Q: What is the target, and how does the starting design sit on it?

A: The target is a bacterial DUF2267 domain-containing protein, or possibly one domain of it, and the design is a 63-residue minibinder. Nothing here has been made or measured: all structures and binding effects are predictions.

Q: These are the sequences.

Target: MANIREEQGEAGERRGATPSLKEQRSESHAASTYAVFLKDLEANAGVVRDLAEKATQSVLCLLEQRLMDTEAKHLEAQLPRKVTDMLKRCPRHEGKVARKYKLEQFLAVVAEELDTTPNEAERLARAVFTTVRNHISEGEADDVMGQLPADLRSLWVPEA

Starting binder: QRPIDRETLERFQRRALRLIREFGIESPESIRDLAGFLFEQRQADHGPEALERFLAAVAAAAQ

Structure prediction before any mutation:
């Protein structure tokens, strides 16, 4: 029993726009893993979805500027696809050379992009990093930590 | 190169100045470094002239 309908090659019927079942399940999985990630961040930071999304993008774009390309790819491989999709618009993906930066520069960018204070930016950055660590392997978390300078590492590790 | 909307640029300048003050940054070199970093992160590519105008405006207002 052939369940595949063949297009007859008519000019108006060449659309294969309907996603296959495999594509539908892949999109459903990507949406589900993304929703779990953001729900966890919303809980960790006490923020609504829109701010959770903006904080994720802002903080992770900056984090990846401090990582070697191979490490950034390893990290992204363990994150929800919709998170990595938002990172494609980061400065490093637009050909800009990543600059080394200090913790205060990091917090200033996050605060500016989220239109908030440096203290709130630090709180949100820690919440994003906690959420990321909860969604990647311990080995990957150790690899990220090893590439961070001491001041940024203080945001990545849990407070004692 | 895309020119920055004036209203958007003025708002960005105000936020940058507030952050400079909140971090207690006083030296002109440090102000320029922070403002430059903020500009680079926010905008994909507005060209070196837009950046220099932004840095000059922040420096003047920070005095």

Which parts meet?

A: Two binder helices lie against the target helix that carries E104 through E113. From the first, F12, R15, L19, E22 and F23 cover a stretch including the target's A108, E112 and P118. From the second, L34, F37 and L38 settle around the target's Q105, A108 and V109. The binder's R15 and R42 form salt bridges with target E112, its E40 pairs with target R99, and its Q41 hydrogen bonds to target Q65.

Q: What does R15M do to that design?

A: It brings a predicted loss. The binder's arginine pairs with target E112 and rests against D115. Methionine still touches E112 but gives up the salt bridge and the D115 contact, so a nonpolar side chain probably suits this acidic patch poorly.

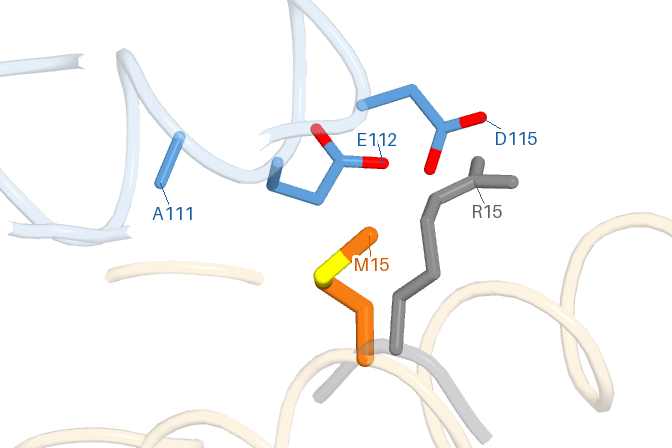
R15M is shown near A111, E112 and D115, with the old side chain gray, the new one orange and the target's residues blue. In every panel, a dashed line is a polar contact in that particular model; a bond that most other predictions lack is treated as absent in the text.

Q: What about F12S, L34F and L38R together?

A: The predicted loss is large, and the variant has no reliable placement on the target. Originally, F12 touches target E112, L34 meets Q105 and A108, and L38 covers A108, V109 and E112. Burying a charge at 38 could be costly, but the swaps cannot be judged separately.

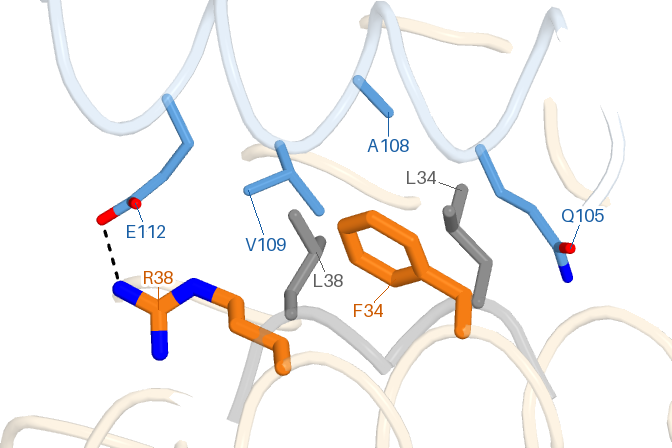
L38R and L34F appear with the target's Q105, A108, V109 and E112.

Q: How does F23L fare?

A: This is a predicted gain, and it becomes the best design so far. Phenylalanine touches the target's E104, L107, A108 and P118, while leucine keeps only A108 and P118. Elsewhere, binder I25 reaches target E104, D33 makes a backbone hydrogen bond with Q105, and R42 pairs with E113, though R15 leaves D115. The smaller side chain may let its neighbors settle more comfortably.

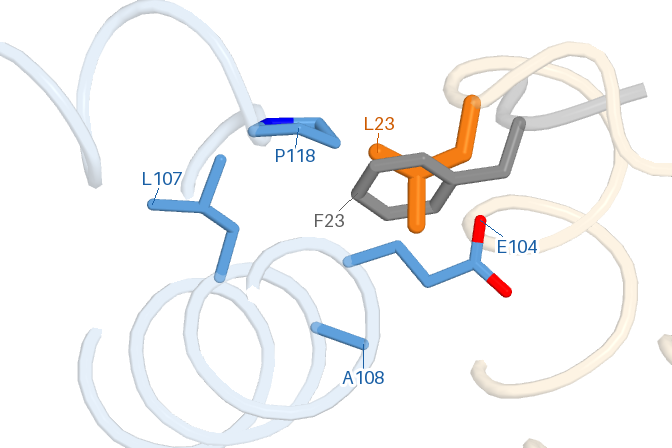
F23L is drawn among the target's E104, L107, A108 and P118.

Q: With L23 in place, what happens with R15N?

A: A predicted gain follows, so N15 is carried forward. Asparagine replaces the salt bridge to target E112 with a hydrogen bond and lies against that residue. Binder R18 also gains a hydrogen bond to the backbone of target T116, while R42 nestles less against E112. Taken with the methionine result, this suggests that position 15 benefits from a polar group, which need not be charged.

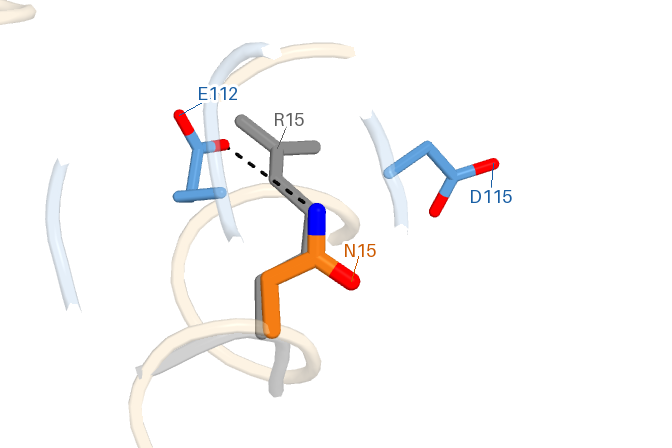
R15N sits beside the target's E112 and D115.

Q: And I25V, in the binder's loop?

A: Predicted binding is essentially unchanged, and I25 stays. Isoleucine rests on target E104, which the shorter valine only grazes. Binder N15 loses its hydrogen bond to target E112 as R42 moves against that residue, so these small shifts may offset each other.

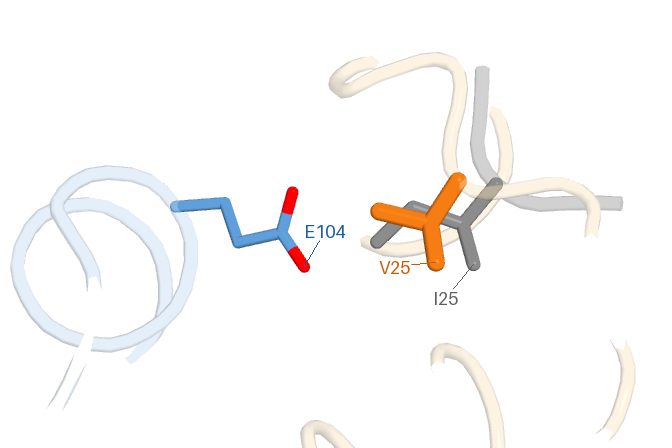
I25V is shown with the target's E104.

Q: What does L19N do?

A: It causes a large predicted loss. Leucine spans the target's A108, E112 and P118, but asparagine touches only P118. The binder also loses the N15 hydrogen bond to target E112 and the R42 salt bridge to E113. A short polar amide is probably a poor cover for this largely nonpolar spot.

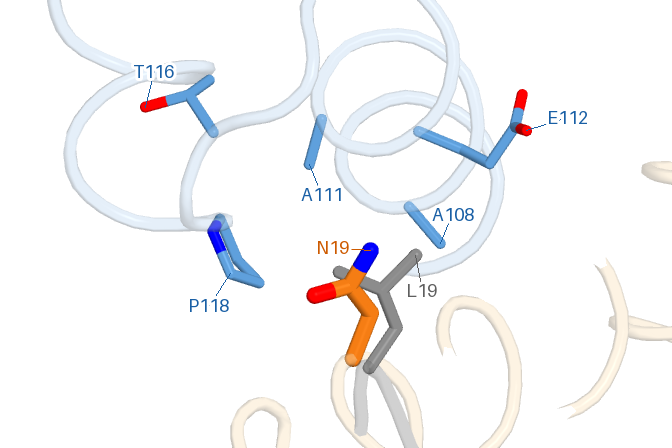
L19N appears near the target's A108, A111, E112, T116 and P118.

Q: And L19E at the same position?

A: The predicted loss is again large, this time with no dependable binding arrangement. Glutamate would put a negative charge where leucine meets the target's A108, P118 and acidic E112. Both burying that charge and repelling E112 are plausible costs.

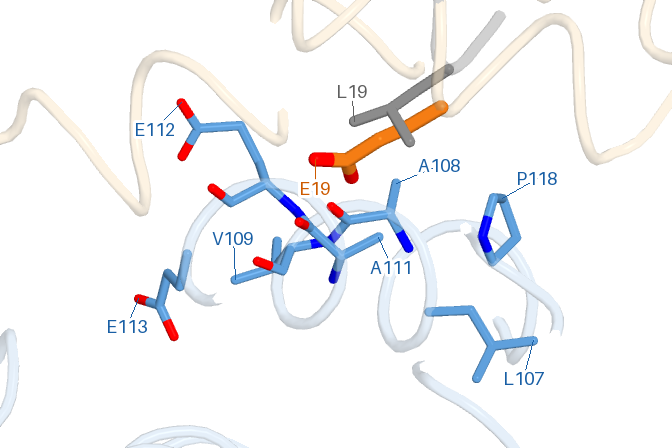
L19E, laid onto the earlier design's pose, is shown with the target's L107, A108, V109, A111, E112, E113 and P118.

Q: How about N15T, L34F and Q41L in one variant?

A: Together they give a large predicted loss, and the binder's position becomes uncertain. The swaps alter the residues that hydrogen bond to target E112 and Q65, and add a bulky ring where L34 meets Q105 and A108. Any of these could contribute.

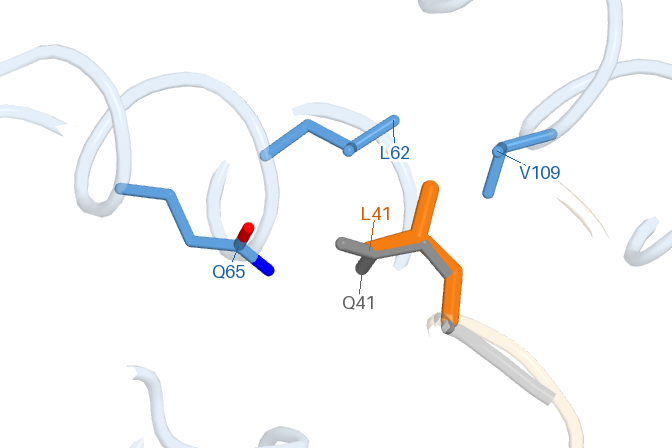
Q41L, laid onto the earlier design's pose, is drawn with the target's L62, Q65 and V109.

Q: What comes of D33E, F37M and R42M?

A: A large loss is predicted. D33 only brushes target Q105, whereas E33 pairs with R99 and touches Y101. However, M37 lacks the ring's contacts with target L62 and Q105, and M42 forfeits the salt bridges to E112 and E113. Binder Q41 also loses its hydrogen bond to target Q65. The new ion pair apparently cannot make up for the rest.

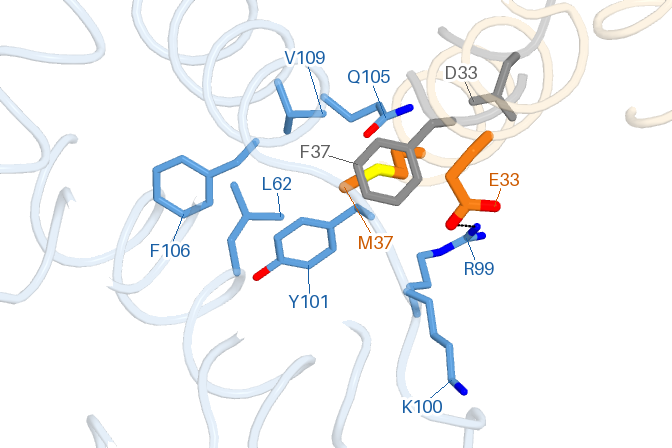
F37M and D33E appear among the target's L62, R99, K100, Y101, Q105, F106 and V109.

Q: And D33M, F37L and R42E at those positions?

A: This variant also suffers a large predicted loss, with no trustworthy placement. It removes the ring that spans the target's L62, R99, Y101, Q105 and V109, and reverses the charge facing E112 and E113. Repulsion and poorer filling are both possible, and the part played by M33 is unknown.

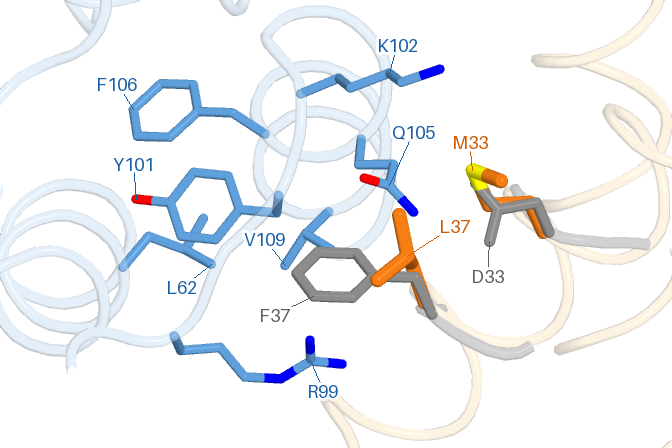
F37L and D33M, laid onto the earlier design's pose, are shown with the target's L62, R99, Y101, K102, Q105, F106 and V109.

Q: What about F37I, E40K and Q41E?

A: The result is a large predicted loss. Of the ring's target partners, I37 keeps only Y101 and Q105. K40 gives up the salt bridge to target R99 and finds no lasting replacement. E41 hydrogen bonds to target Y101 instead of Q65 and brings its negative charge near E113. Each change looks unfavorable, but their shares cannot be separated.

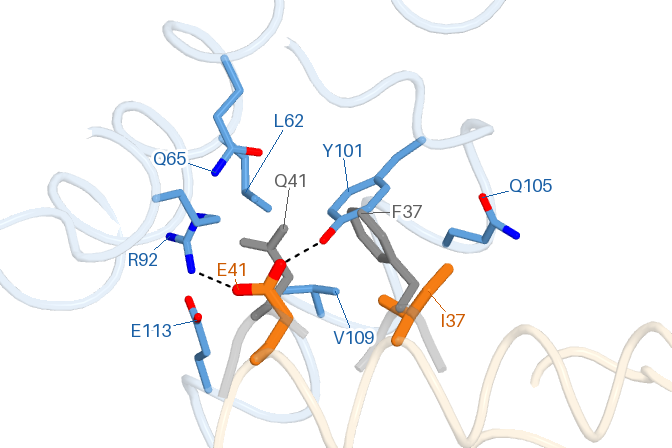
Q41E and F37I are drawn with the target's L62, Q65, R92, Y101, Q105, V109 and E113.

Q: How does L38V do alone?

A: It gives a predicted loss. Valine still meets the target's A108 and E112 but falls short of V109. Binder L34 also slips off target Q105, and R42 loses its salt bridge to E113. In this design, leucine's extra reach may help seat the second helix.

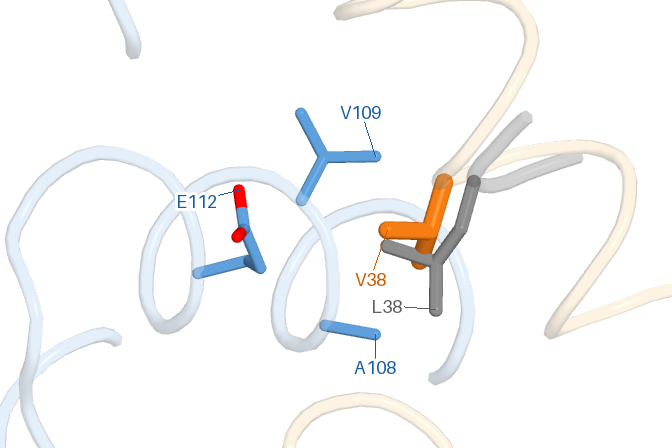
L38V is shown against the target's A108, V109 and E112.

Q: Back in the loop, what does I25L do?

A: The swap is a predicted loss. Leucine barely reaches target E104, and binder R42 trades its salt bridge to target E113 for closer contact with E112. Valine also loosens the E104 contact without a penalty, so that contact alone does not explain the result.

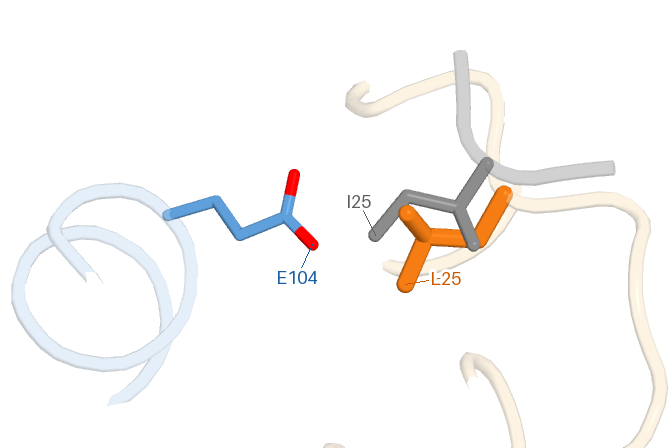
I25L appears beside the target's E104.

Q: What happens with Q41L by itself?

A: It produces a large predicted loss. Leucine keeps the contact with target V109 but cannot hydrogen bond to Q65. Binder F37 also loses touch with target L62, and F12 with E112. Glutamine's amide probably helps hold the helix in register, which a greasy side chain of similar size cannot do.

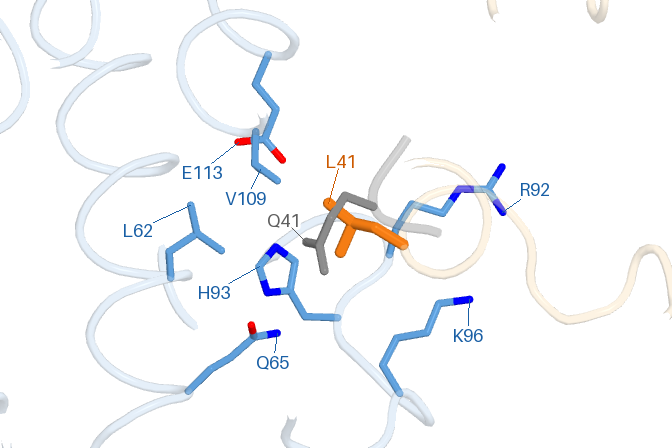
Q41L is drawn with the target's L62, Q65, R92, H93, K96, V109 and E113.

Q: And L19Y?

A: That is a large predicted loss too. Tyrosine keeps leucine's target partners, adds A111, and hydrogen bonds to E112, including its backbone. Meanwhile binder L23 leaves target A108, R18 loses its bond to T116, and R42 lies less closely against E113. The ring may crowd its neighbors away, so a residue can gain contacts while the design suffers.

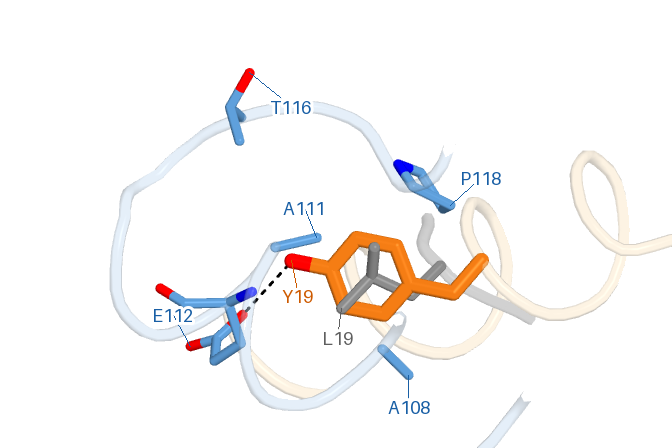
L19Y is shown among the target's A108, A111, E112, T116 and P118.

Q: How do N15R, L34V and Q43L fare together?

A: They yield a predicted gain, and this variant becomes the best design so far. The restored R15 forms salt bridges with target E112 and D115 and hydrogen bonds to the E112 backbone. V34 touches target E104 in place of Q105 and A108, while position 43 has no lasting target contact before or after. The gain comes despite binder L19 leaving target A108, R18 losing T116, and R42 losing its E113 salt bridge. Since asparagine beats arginine in the earlier setting, the credit belongs to the combination.

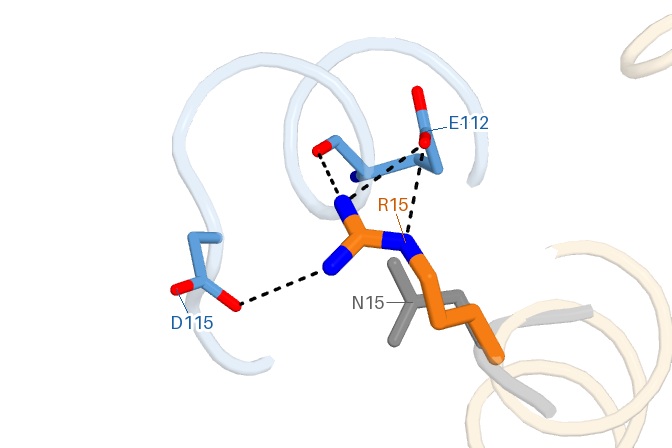
N15R appears with the target's E112 and D115.

Q: On that design, what does L38Y do?

A: The predicted loss is large, and no convincing binding arrangement emerges. Leucine fits against the target's A108, V109 and E112, and tyrosine is probably too bulky for that space.

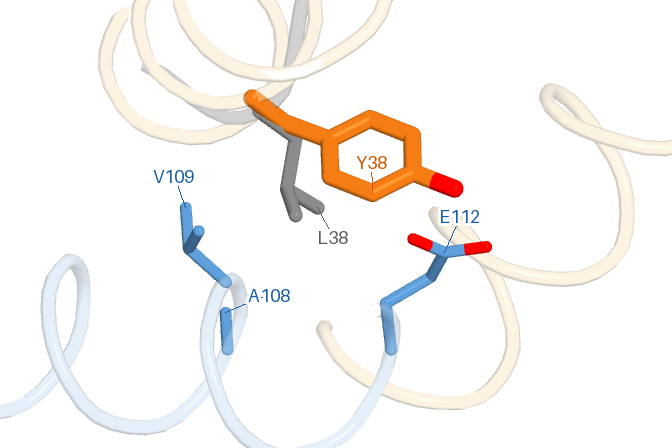
L38Y is drawn near the target's A108, V109 and E112.

Q: And L38V in this setting?

A: Predicted binding is about level, so L38 stays. Valine only skims the target's A108, V109 and E112, but binder L19 regains A108, which may compensate. The same swap is a predicted loss in the earlier design, so its effect seems to depend on the surrounding residues.

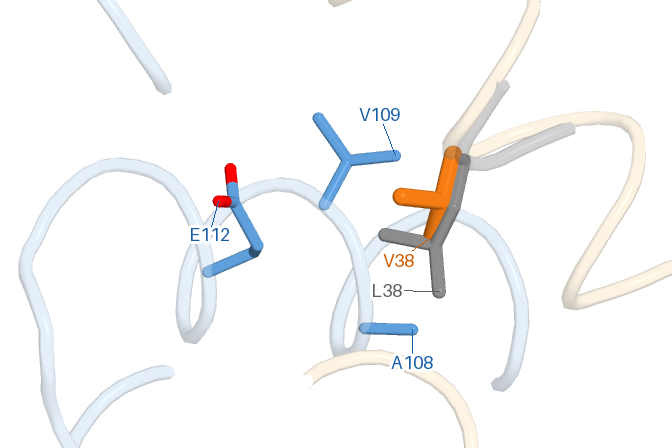
L38V sits beside the target's A108, V109 and E112.

Q: Which design is best overall?

A: The one carrying F23L, L34V and Q43L, with position 15 back at arginine. It shows a large predicted gain over the start, and its interface is modelled with confidence.

Final binder: QRPIDRETLERFQRRALRLIRELGIESPESIRDVAGFLFEQRLADHGPEALERFLAAVAAAAQ

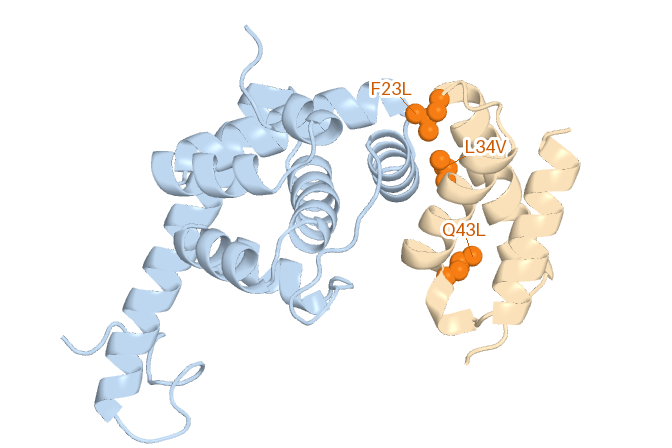
The whole final complex is shown with the target pale blue, the binder pale orange and the side chains that differ from the start as orange spheres.

Q: What does this target want from a binder?

A: The predictions favor medium-sized nonpolar side chains over the target's A108, V109 and P118, with leucine at binder positions 19, 23 and 38. Around these, they favor glutamine at 41 for target Q65 and a polar partner at 15 for target E112, either asparagine or arginine depending on the setting. The best design also keeps F37 in the patch around target Y101, E40 opposite R99 and R42 opposite E112, although these are only ever changed in groups. Its V34 and L43 likewise have support only as part of a combination, and the loop accepts isoleucine or valine at 25.

The predictions argue against asparagine or glutamate at 19, bulky rings at 19, 23 or 38, and nonpolar replacements at 15 or 41. Negative charge near the target's E112 and E113 also looks risky. Overall, they favor side chains that fit alongside their neighbors over those that simply touch more of the target.